# Side-chain swaps in a minibinder for a DUF1801 protein

The target was a DUF1801 domain-containing protein from an Acidimicrobiia bacterium.

Target sequence: MTNNELIAELFDEHDPHVAGLARQVRNLMRDILPGCEERVYRGWHGIGYVHPDLGYLGGIFPRSDVVKLGFEHGEKLHDLHGRLERPGTRVAYMNFYSASDIDQDLIESFLAQLGAI

Starting binder sequence: MTLDEAARELHEEFPVSEETAREAAEMIFEVAKQNPTDLELATLVLDHFHGSDPPEDVYEFGKEIVRRILS

The two are predicted to dock like this:
């Protein structure tokens, strides 16, 4: 089974609305980070992006009614617009409940702050 | 399991950096000295990575990994 088939299967284990959002966020991340490896974390119901020089940057974690985009070193991020949930000491999450929540410019801003673009 | 082996296991199974995996492995071995329940230890590890309130099956996955590391 290809990596794309595994990711599709993983996303389709969720409600269709969430699966659709996860695919939209994934398409965006692939466009922003074309040099990164997409790695499946089945036990976490998500995928991660591994940068060839920086290592694991973060990932897409669909849940019951939200898609979470996690940033591994979220503690370093300046969040002027209050879009990051910070449940722990390191990882910070953008939460997408609908397509209108997917802010490409903000995602790019966070990735640029981490040196990934 | 050694510290190096545990860090590698965490880095392979968890969506974390190599640095974060090593920190988590150190935390697991240190806290294990206090004989916590499996749930207490898994909760500590998961909260370190992803904060409070992960899905229930992610907790069960985390407990299995912690048990393997400490076995």

Every structure and outcome here reflects how a prediction model saw the interface, and none was measured in a lab.

## The binder's first loop

We begin with binder Pro15 to Gly, a swap that was predicted to diminish binding sharply. The proline had rested against the target's Tyr41, Trp44, Tyr56 and Phe61, with a backbone hydrogen bond to Tyr56. With glycine, the binder could not be placed reliably. Glycine offers those aromatic rings no side chain and loosens the backbone, and either could have mattered.

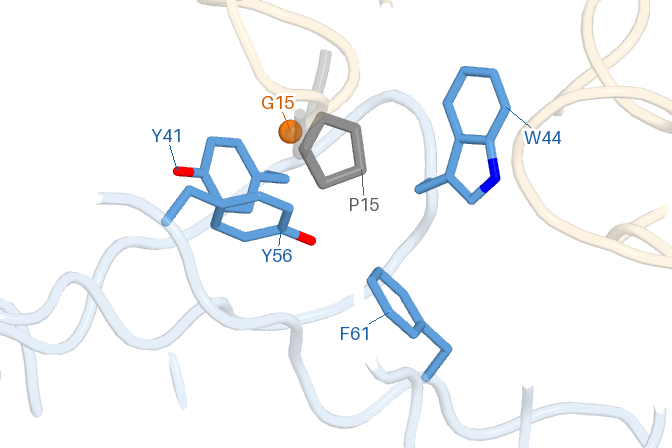
Binder Pro15 to Gly beside target Tyr41, Trp44, Tyr56 and Phe61, with close-ups showing the old side chain in gray, the new one in orange and target residues in blue. Throughout, dashed lines are the polar contacts of just the one model drawn; the discussion ignores those that don't recur across predictions.

Next door, Val16 to Ser left the modelled interface about as good as before. Both side chains only grazed target Tyr56 and Glu72, which may be why a polar group could replace a greasy one. Binder Pro15 lost its hydrogen bond to Tyr56 at no apparent cost. With nothing gained, the starting design remained the parent sequence, the best so far and the base for the next mutant.

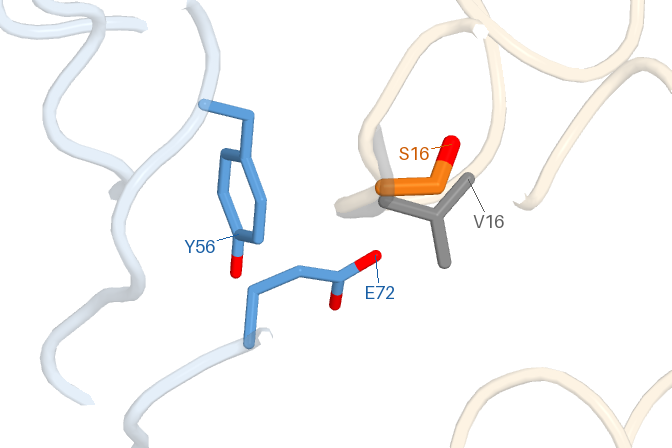
Binder Val16 to Ser, with target Tyr56 and Glu72.

With Pro15 to Met, predicted binding held steady. Methionine kept the proline's aromatic partners and backbone hydrogen bond, and also reached target Gly46 and Ile47. Elsewhere, binder His48 settled against target Thr89. A flexible, nonpolar chain could apparently stand in for the ring, but the extra contacts brought no advantage, so proline stayed.

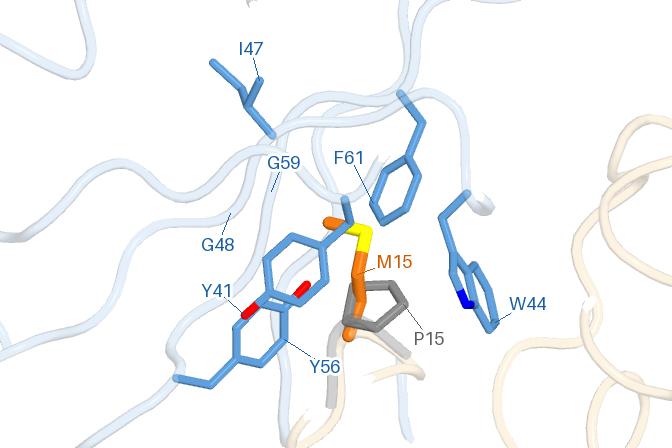
Binder Pro15 to Met among target Tyr41, Trp44, Ile47, Tyr56 and Phe61.

Pro15 to Phe made the modelled interface deteriorate severely. Where proline had nestled among the target's aromatic rings, phenylalanine gave no dependable binding arrangement. Being nonpolar was evidently not enough: a broad, rigid ring probably could not adapt to the space as methionine had.

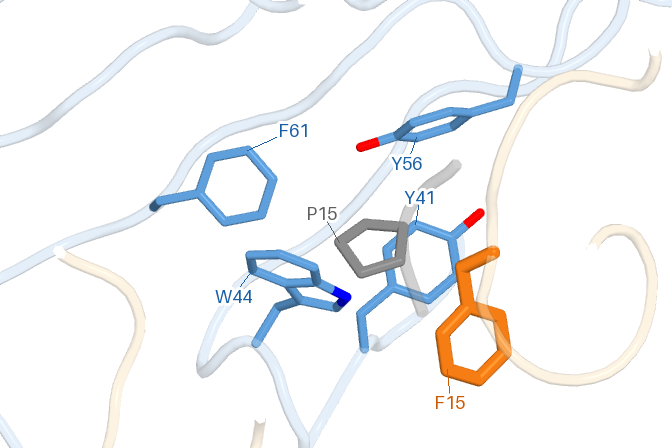
Binder Pro15 to Phe, with target Tyr41, Trp44, Tyr56 and Phe61.

## Helix 3 and the binder's front half

One mutant combined Glu12 to Lys in helix 1 with His50 to Phe in helix 3, and the modelled interface improved. Position 12 only brushed target Tyr41 with either charge. His50 had leaned on target Trp44 and Tyr93 and hydrogen-bonded to the latter, whereas Phe50 lay against Trp44 and Val91. A nonpolar ring plausibly suited those hydrophobic neighbours, though neither swap was tested alone. Both entered the parent sequence.

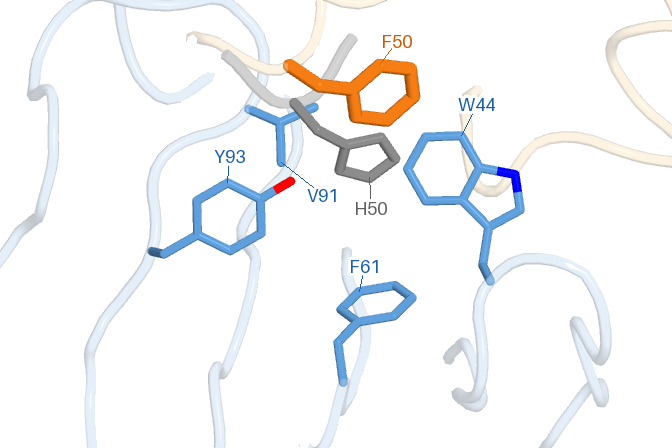
Binder His50 to Phe, with target Trp44, Phe61, Val91 and Tyr93.

Thr20 to Ser in helix 2, together with Phe49 to Pro in helix 3, was predicted to diminish binding. Thr20 had hydrogen-bonded to target Glu72 and Arg90, and serine held only Glu72. Phe49 had lain against Arg90 and formed a backbone-to-backbone hydrogen bond with target Val91, while proline made no lasting contact. The binder shifted, parting its Phe50 from target Val91 and its Asp57 from packing with target His45. Proline lacks a backbone NH and disrupts helices, making it a suspect, but the two swaps were never separated. Neither was kept.

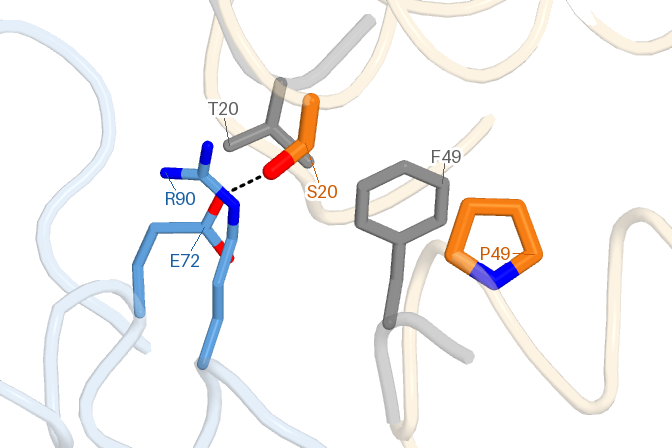
Binder Thr20 to Ser and Phe49 to Pro, with target Glu72 and Arg90.

Pairing Pro15 to Leu with Leu46 to Glu in helix 3 caused a steep deterioration in the modelled interface. Both original residues had pressed against target Trp44, and the mutant had no trustworthy placement. A branched leucine might have fitted the aromatic cluster badly, or a charge might have been unwelcome by the tryptophan. This mutant alone could not tell us which.

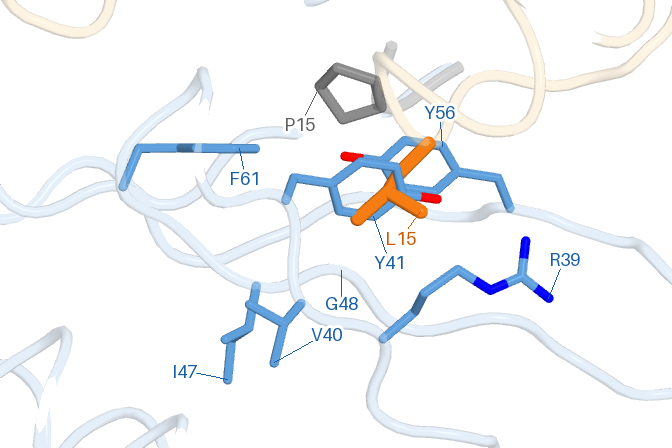
Binder Pro15 to Leu, laid onto the earlier design's pose, with target residues including Tyr41, Ile47, Tyr56 and Phe61.

Phe14 to Ile, in the first loop, was predicted to boost binding. Isoleucine sat against target Trp44 just as phenylalanine had, and the new contacts appeared elsewhere. Binder Phe49 gained a backbone-to-backbone hydrogen bond with target Arg90, while binder Asp53 formed a salt bridge with target Arg63 and touched Lys68. Perhaps the smaller hydrophobic side chain let the whole binder seat better. Ile14 joined the parent sequence.

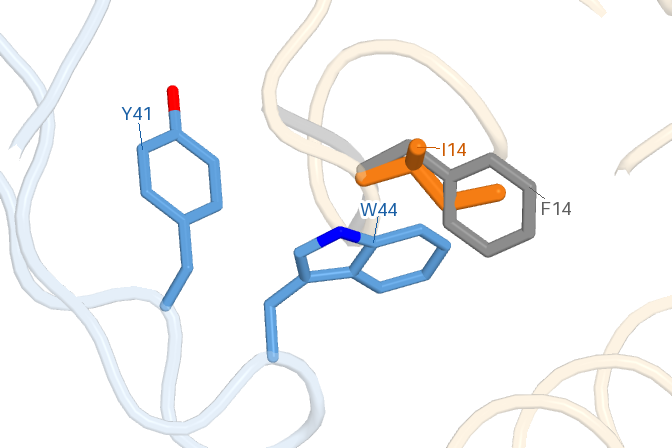
Binder Phe14 to Ile, with target Tyr41 and Trp44.

## The loop after helix 3 and the faces around Trp44

With Pro54 to Leu, in the loop after helix 3, the modelled interface improved greatly. The contacts did not explain it. Both residues only skimmed target Trp44 and Arg63, and binder Asp53 actually lost its salt bridge to Arg63 and its contacts with target Lys68 and Pro87. Releasing proline's constraint may have let the loop take a better shape. Leu54 was carried forward.

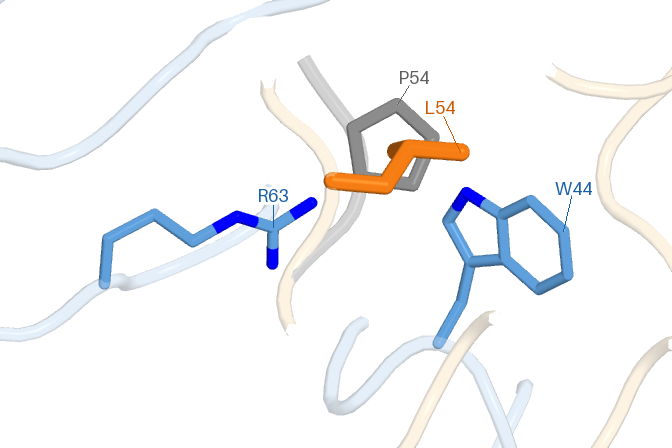
Binder Pro54 to Leu, with target Trp44 and Arg63.

A mutant carrying Pro15 to Gly and, in helix 4, Val58 to His was predicted to diminish binding greatly. Gly15 kept the backbone hydrogen bond to target Tyr56 but gave up all the aromatic packing. His58 lay against target Trp44, as valine had, and added a hydrogen bond to its backbone. Binder His11 also bonded to target Arg39, while binder Phe49 lost its bond to Val91 and Asp57 its packing on His45. The new polar contacts apparently could not make up for the losses.

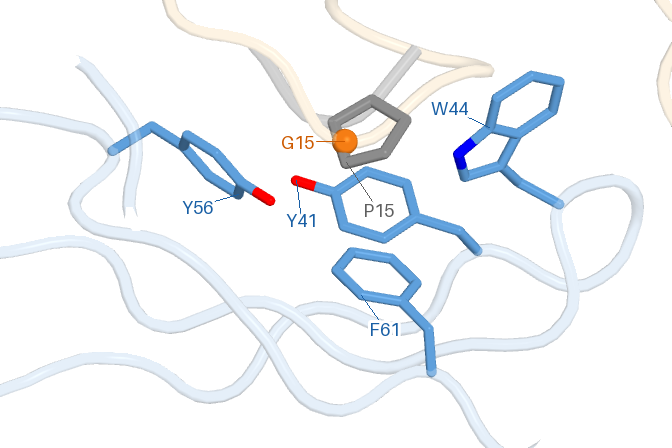
Binder Pro15 to Gly, with target Tyr41, Trp44, Tyr56 and Phe61.

The modelled interface deteriorated badly when Leu46 to Asp was combined with Gly51 to Phe. Asp46 had no stable contact where leucine had met target Trp44. In the loop, Gly51 had grazed target Pro87 and Gly88, and phenylalanine merely grazed Tyr93 instead. Binder His48 also lost its hydrogen bonds and packing with target Thr89. Either swap could have disturbed the end of helix 3.

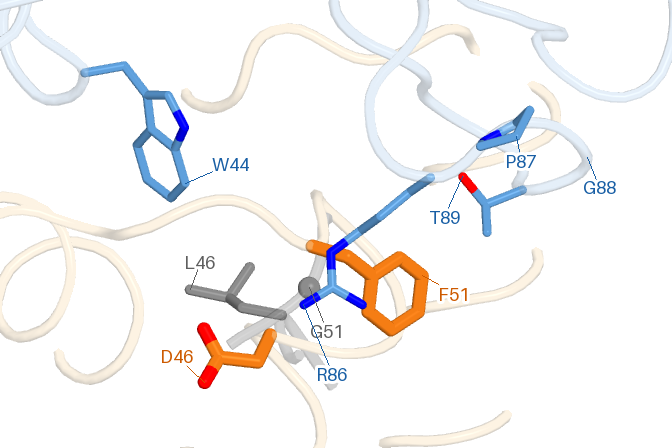
Binder Gly51 to Phe and Leu46 to Asp, with target Trp44, Pro87, Gly88 and Thr89.

Gly51 to Glu, on its own, was predicted to diminish binding. Unlike glycine, the glutamate engaged the target extensively, forming salt bridges with Arg63 and Lys68 and resting on Pro87 and Tyr93. Binder Thr20 and Phe50 also gained contacts, with target Arg90 and Gly88 respectively. However, Glu51 sat near the like charge of target Glu85, just as binder Asp53 moved away from it. That repulsion, or the loss of glycine's backbone freedom, may have outweighed the gains, and glycine stayed.

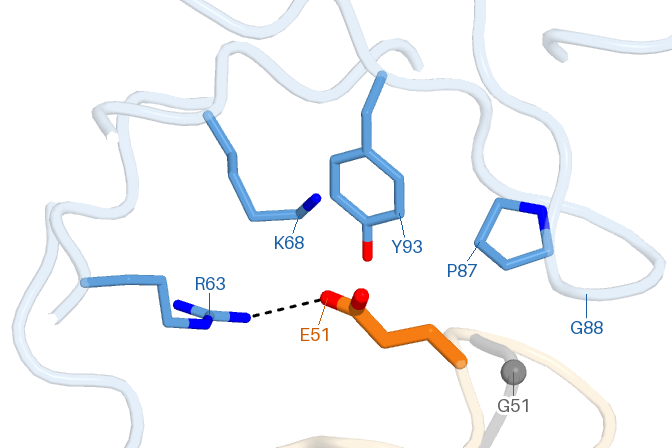
Binder Gly51 to Glu, with target Arg63, Lys68, Pro87, Gly88 and Tyr93.

Further along the loop, Pro55 to Phe brought a large drop in predicted binding. Both residues lay against target Arg63, so the contacts offered no explanation. Proline may have been holding the turn into helix 4 in shape.

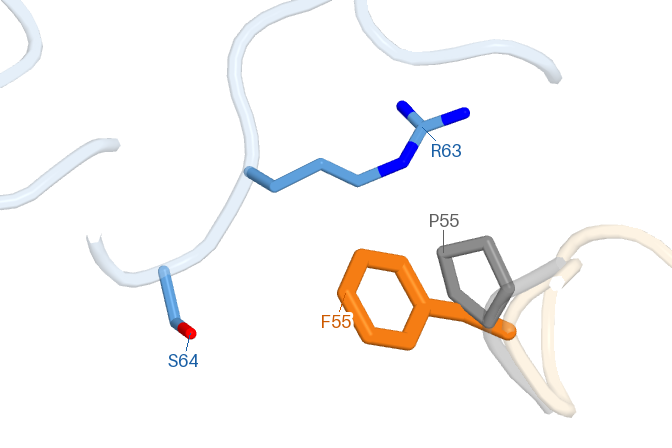
Binder Pro55 to Phe, with target Arg63 and Ser64.

For Leu54 to Tyr, the modelled interface deteriorated steeply. Where leucine had hardly met the target, tyrosine packed against Trp44 and hydrogen-bonded to Tyr93. Meanwhile binder Phe49 came off target Arg90, and binder Asp53 moved away from target Glu85. Making room for the ring may have disturbed the surrounding fit, so the parent sequence kept leucine.

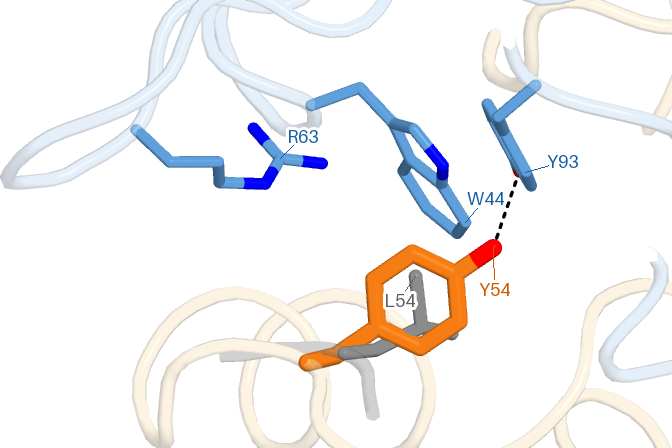
Binder Leu54 to Tyr, with target Trp44, Arg63 and Tyr93.

## The aromatic cluster and helix 3

Pro15 to Gly, now alone in the current parent sequence, was predicted to diminish binding, though less drastically than in the starting design. The backbone hydrogen bond to target Tyr56 survived, but packing against Tyr41, Trp44, Tyr56 and Phe61 vanished. Binder Val58 took over from Asp57 against target His45. The hydrogen bond alone was apparently no substitute for filling the aromatic cluster.

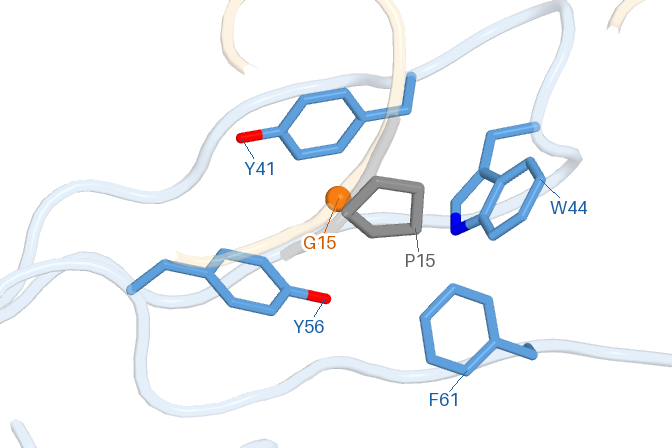
Binder Pro15 to Gly amid target Tyr41, Trp44, Tyr56 and Phe61.

As a single swap, Leu46 to Asp made the modelled interface deteriorate. Leucine's packing against target Trp44 dwindled to a glancing touch. Aspartate holds its charge close to the backbone and is a poor helix former, which may have unsettled helix 3.

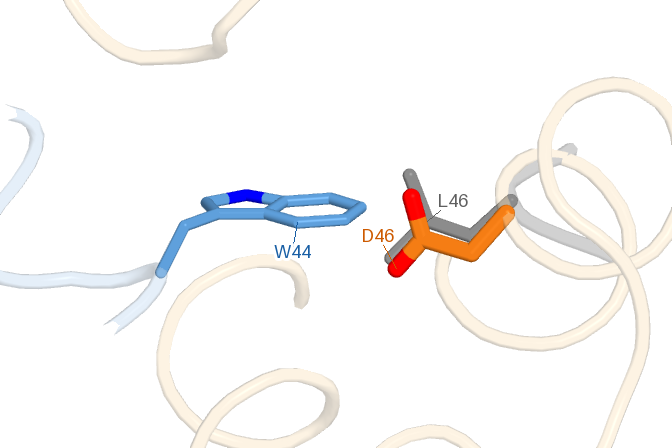
Binder Leu46 to Asp, with target Trp44.

Asp47 to Asn made no real difference to predicted binding. Either residue only brushed target Gly88, so the charge seemed to matter little here. The parent sequence was unchanged.

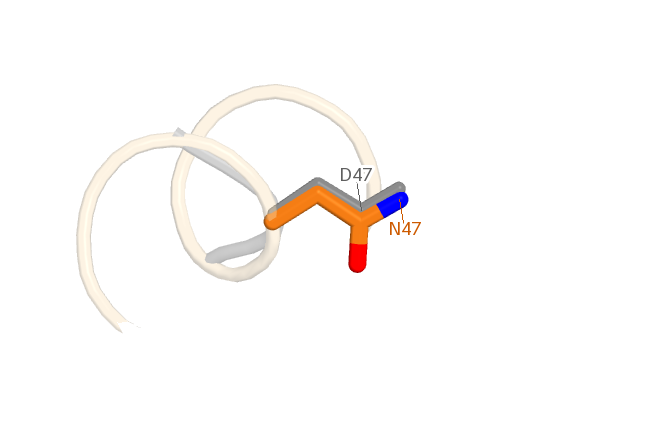
Binder Asp47 to Asn, with no target residue near enough to be drawn.

Leu46 to Glu by itself left the modelled interface roughly level. Like aspartate, glutamate scarcely reached target Trp44, so lost packing alone could not explain aspartate's cost. Glutamate's longer chain and greater comfort in a helix might. This also cast suspicion on Leu15 in the earlier double mutant, although the parent sequence had changed since then. Leu46 was retained.

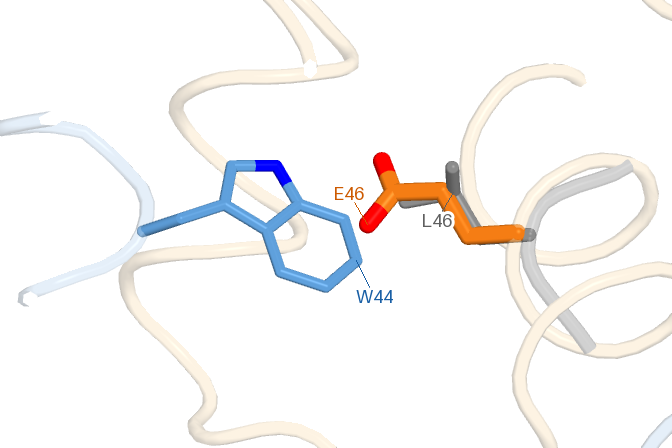
Binder Leu46 to Glu, with target Trp44.

## The interface as a whole

The best design carried Glu12 to Lys, Phe14 to Ile, His50 to Phe and Pro54 to Leu. Its interface was modelled with confidence, and it was predicted to bind far better than the starting design.

Final binder sequence: MTLDEAARELHKEIPVSEETAREAAEMIFEVAKQNPTDLELATLVLDHFFGSDLPEDVYEFGKEIVRRILS

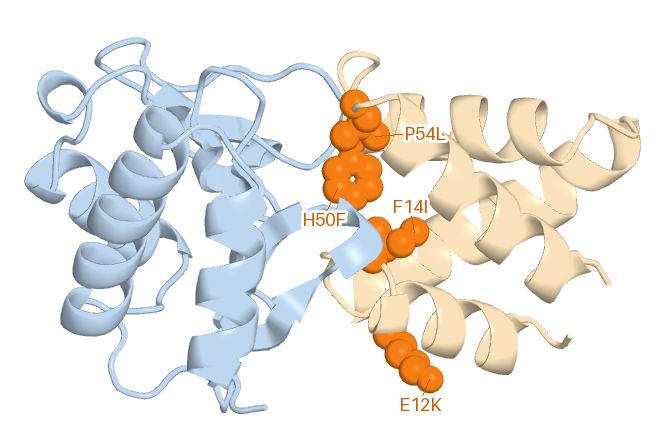
The final complex, with the target in pale blue, the binder in pale orange and side chains that differ from the start as orange spheres.

So what did this target want? The predictions favored a largely hydrophobic collar around target Trp44, made of binder Ile14, Pro15, Leu46, Phe50, Val58 and Phe61. Position 15 needed a nonpolar side chain that fitted the aromatic cluster: proline or methionine served, while glycine and phenylalanine fared poorly. Isoleucine was preferred to phenylalanine at 14, and position 46 accepted leucine or glutamate but suffered with aspartate.

Polar contacts surrounded that core in the favored model. Binder Ser17 and Thr20 hydrogen-bonded to target Glu72, binder Thr20 and Glu23 engaged target Arg90, and binder Asp57 held target His45. The backbone of binder His48 and Phe49 paired with target Thr89, Arg90 and Val91, which argued for keeping proline out of that stretch.

In the loop after helix 3, the predictions favored Gly51, Leu54 and Pro55, and disfavored glutamate at 51, proline at 54 and aromatic rings at 54 or 55. Extra salt bridges and hydrogen bonds did not by themselves boost predicted binding there, and the loop's shape appeared to matter more.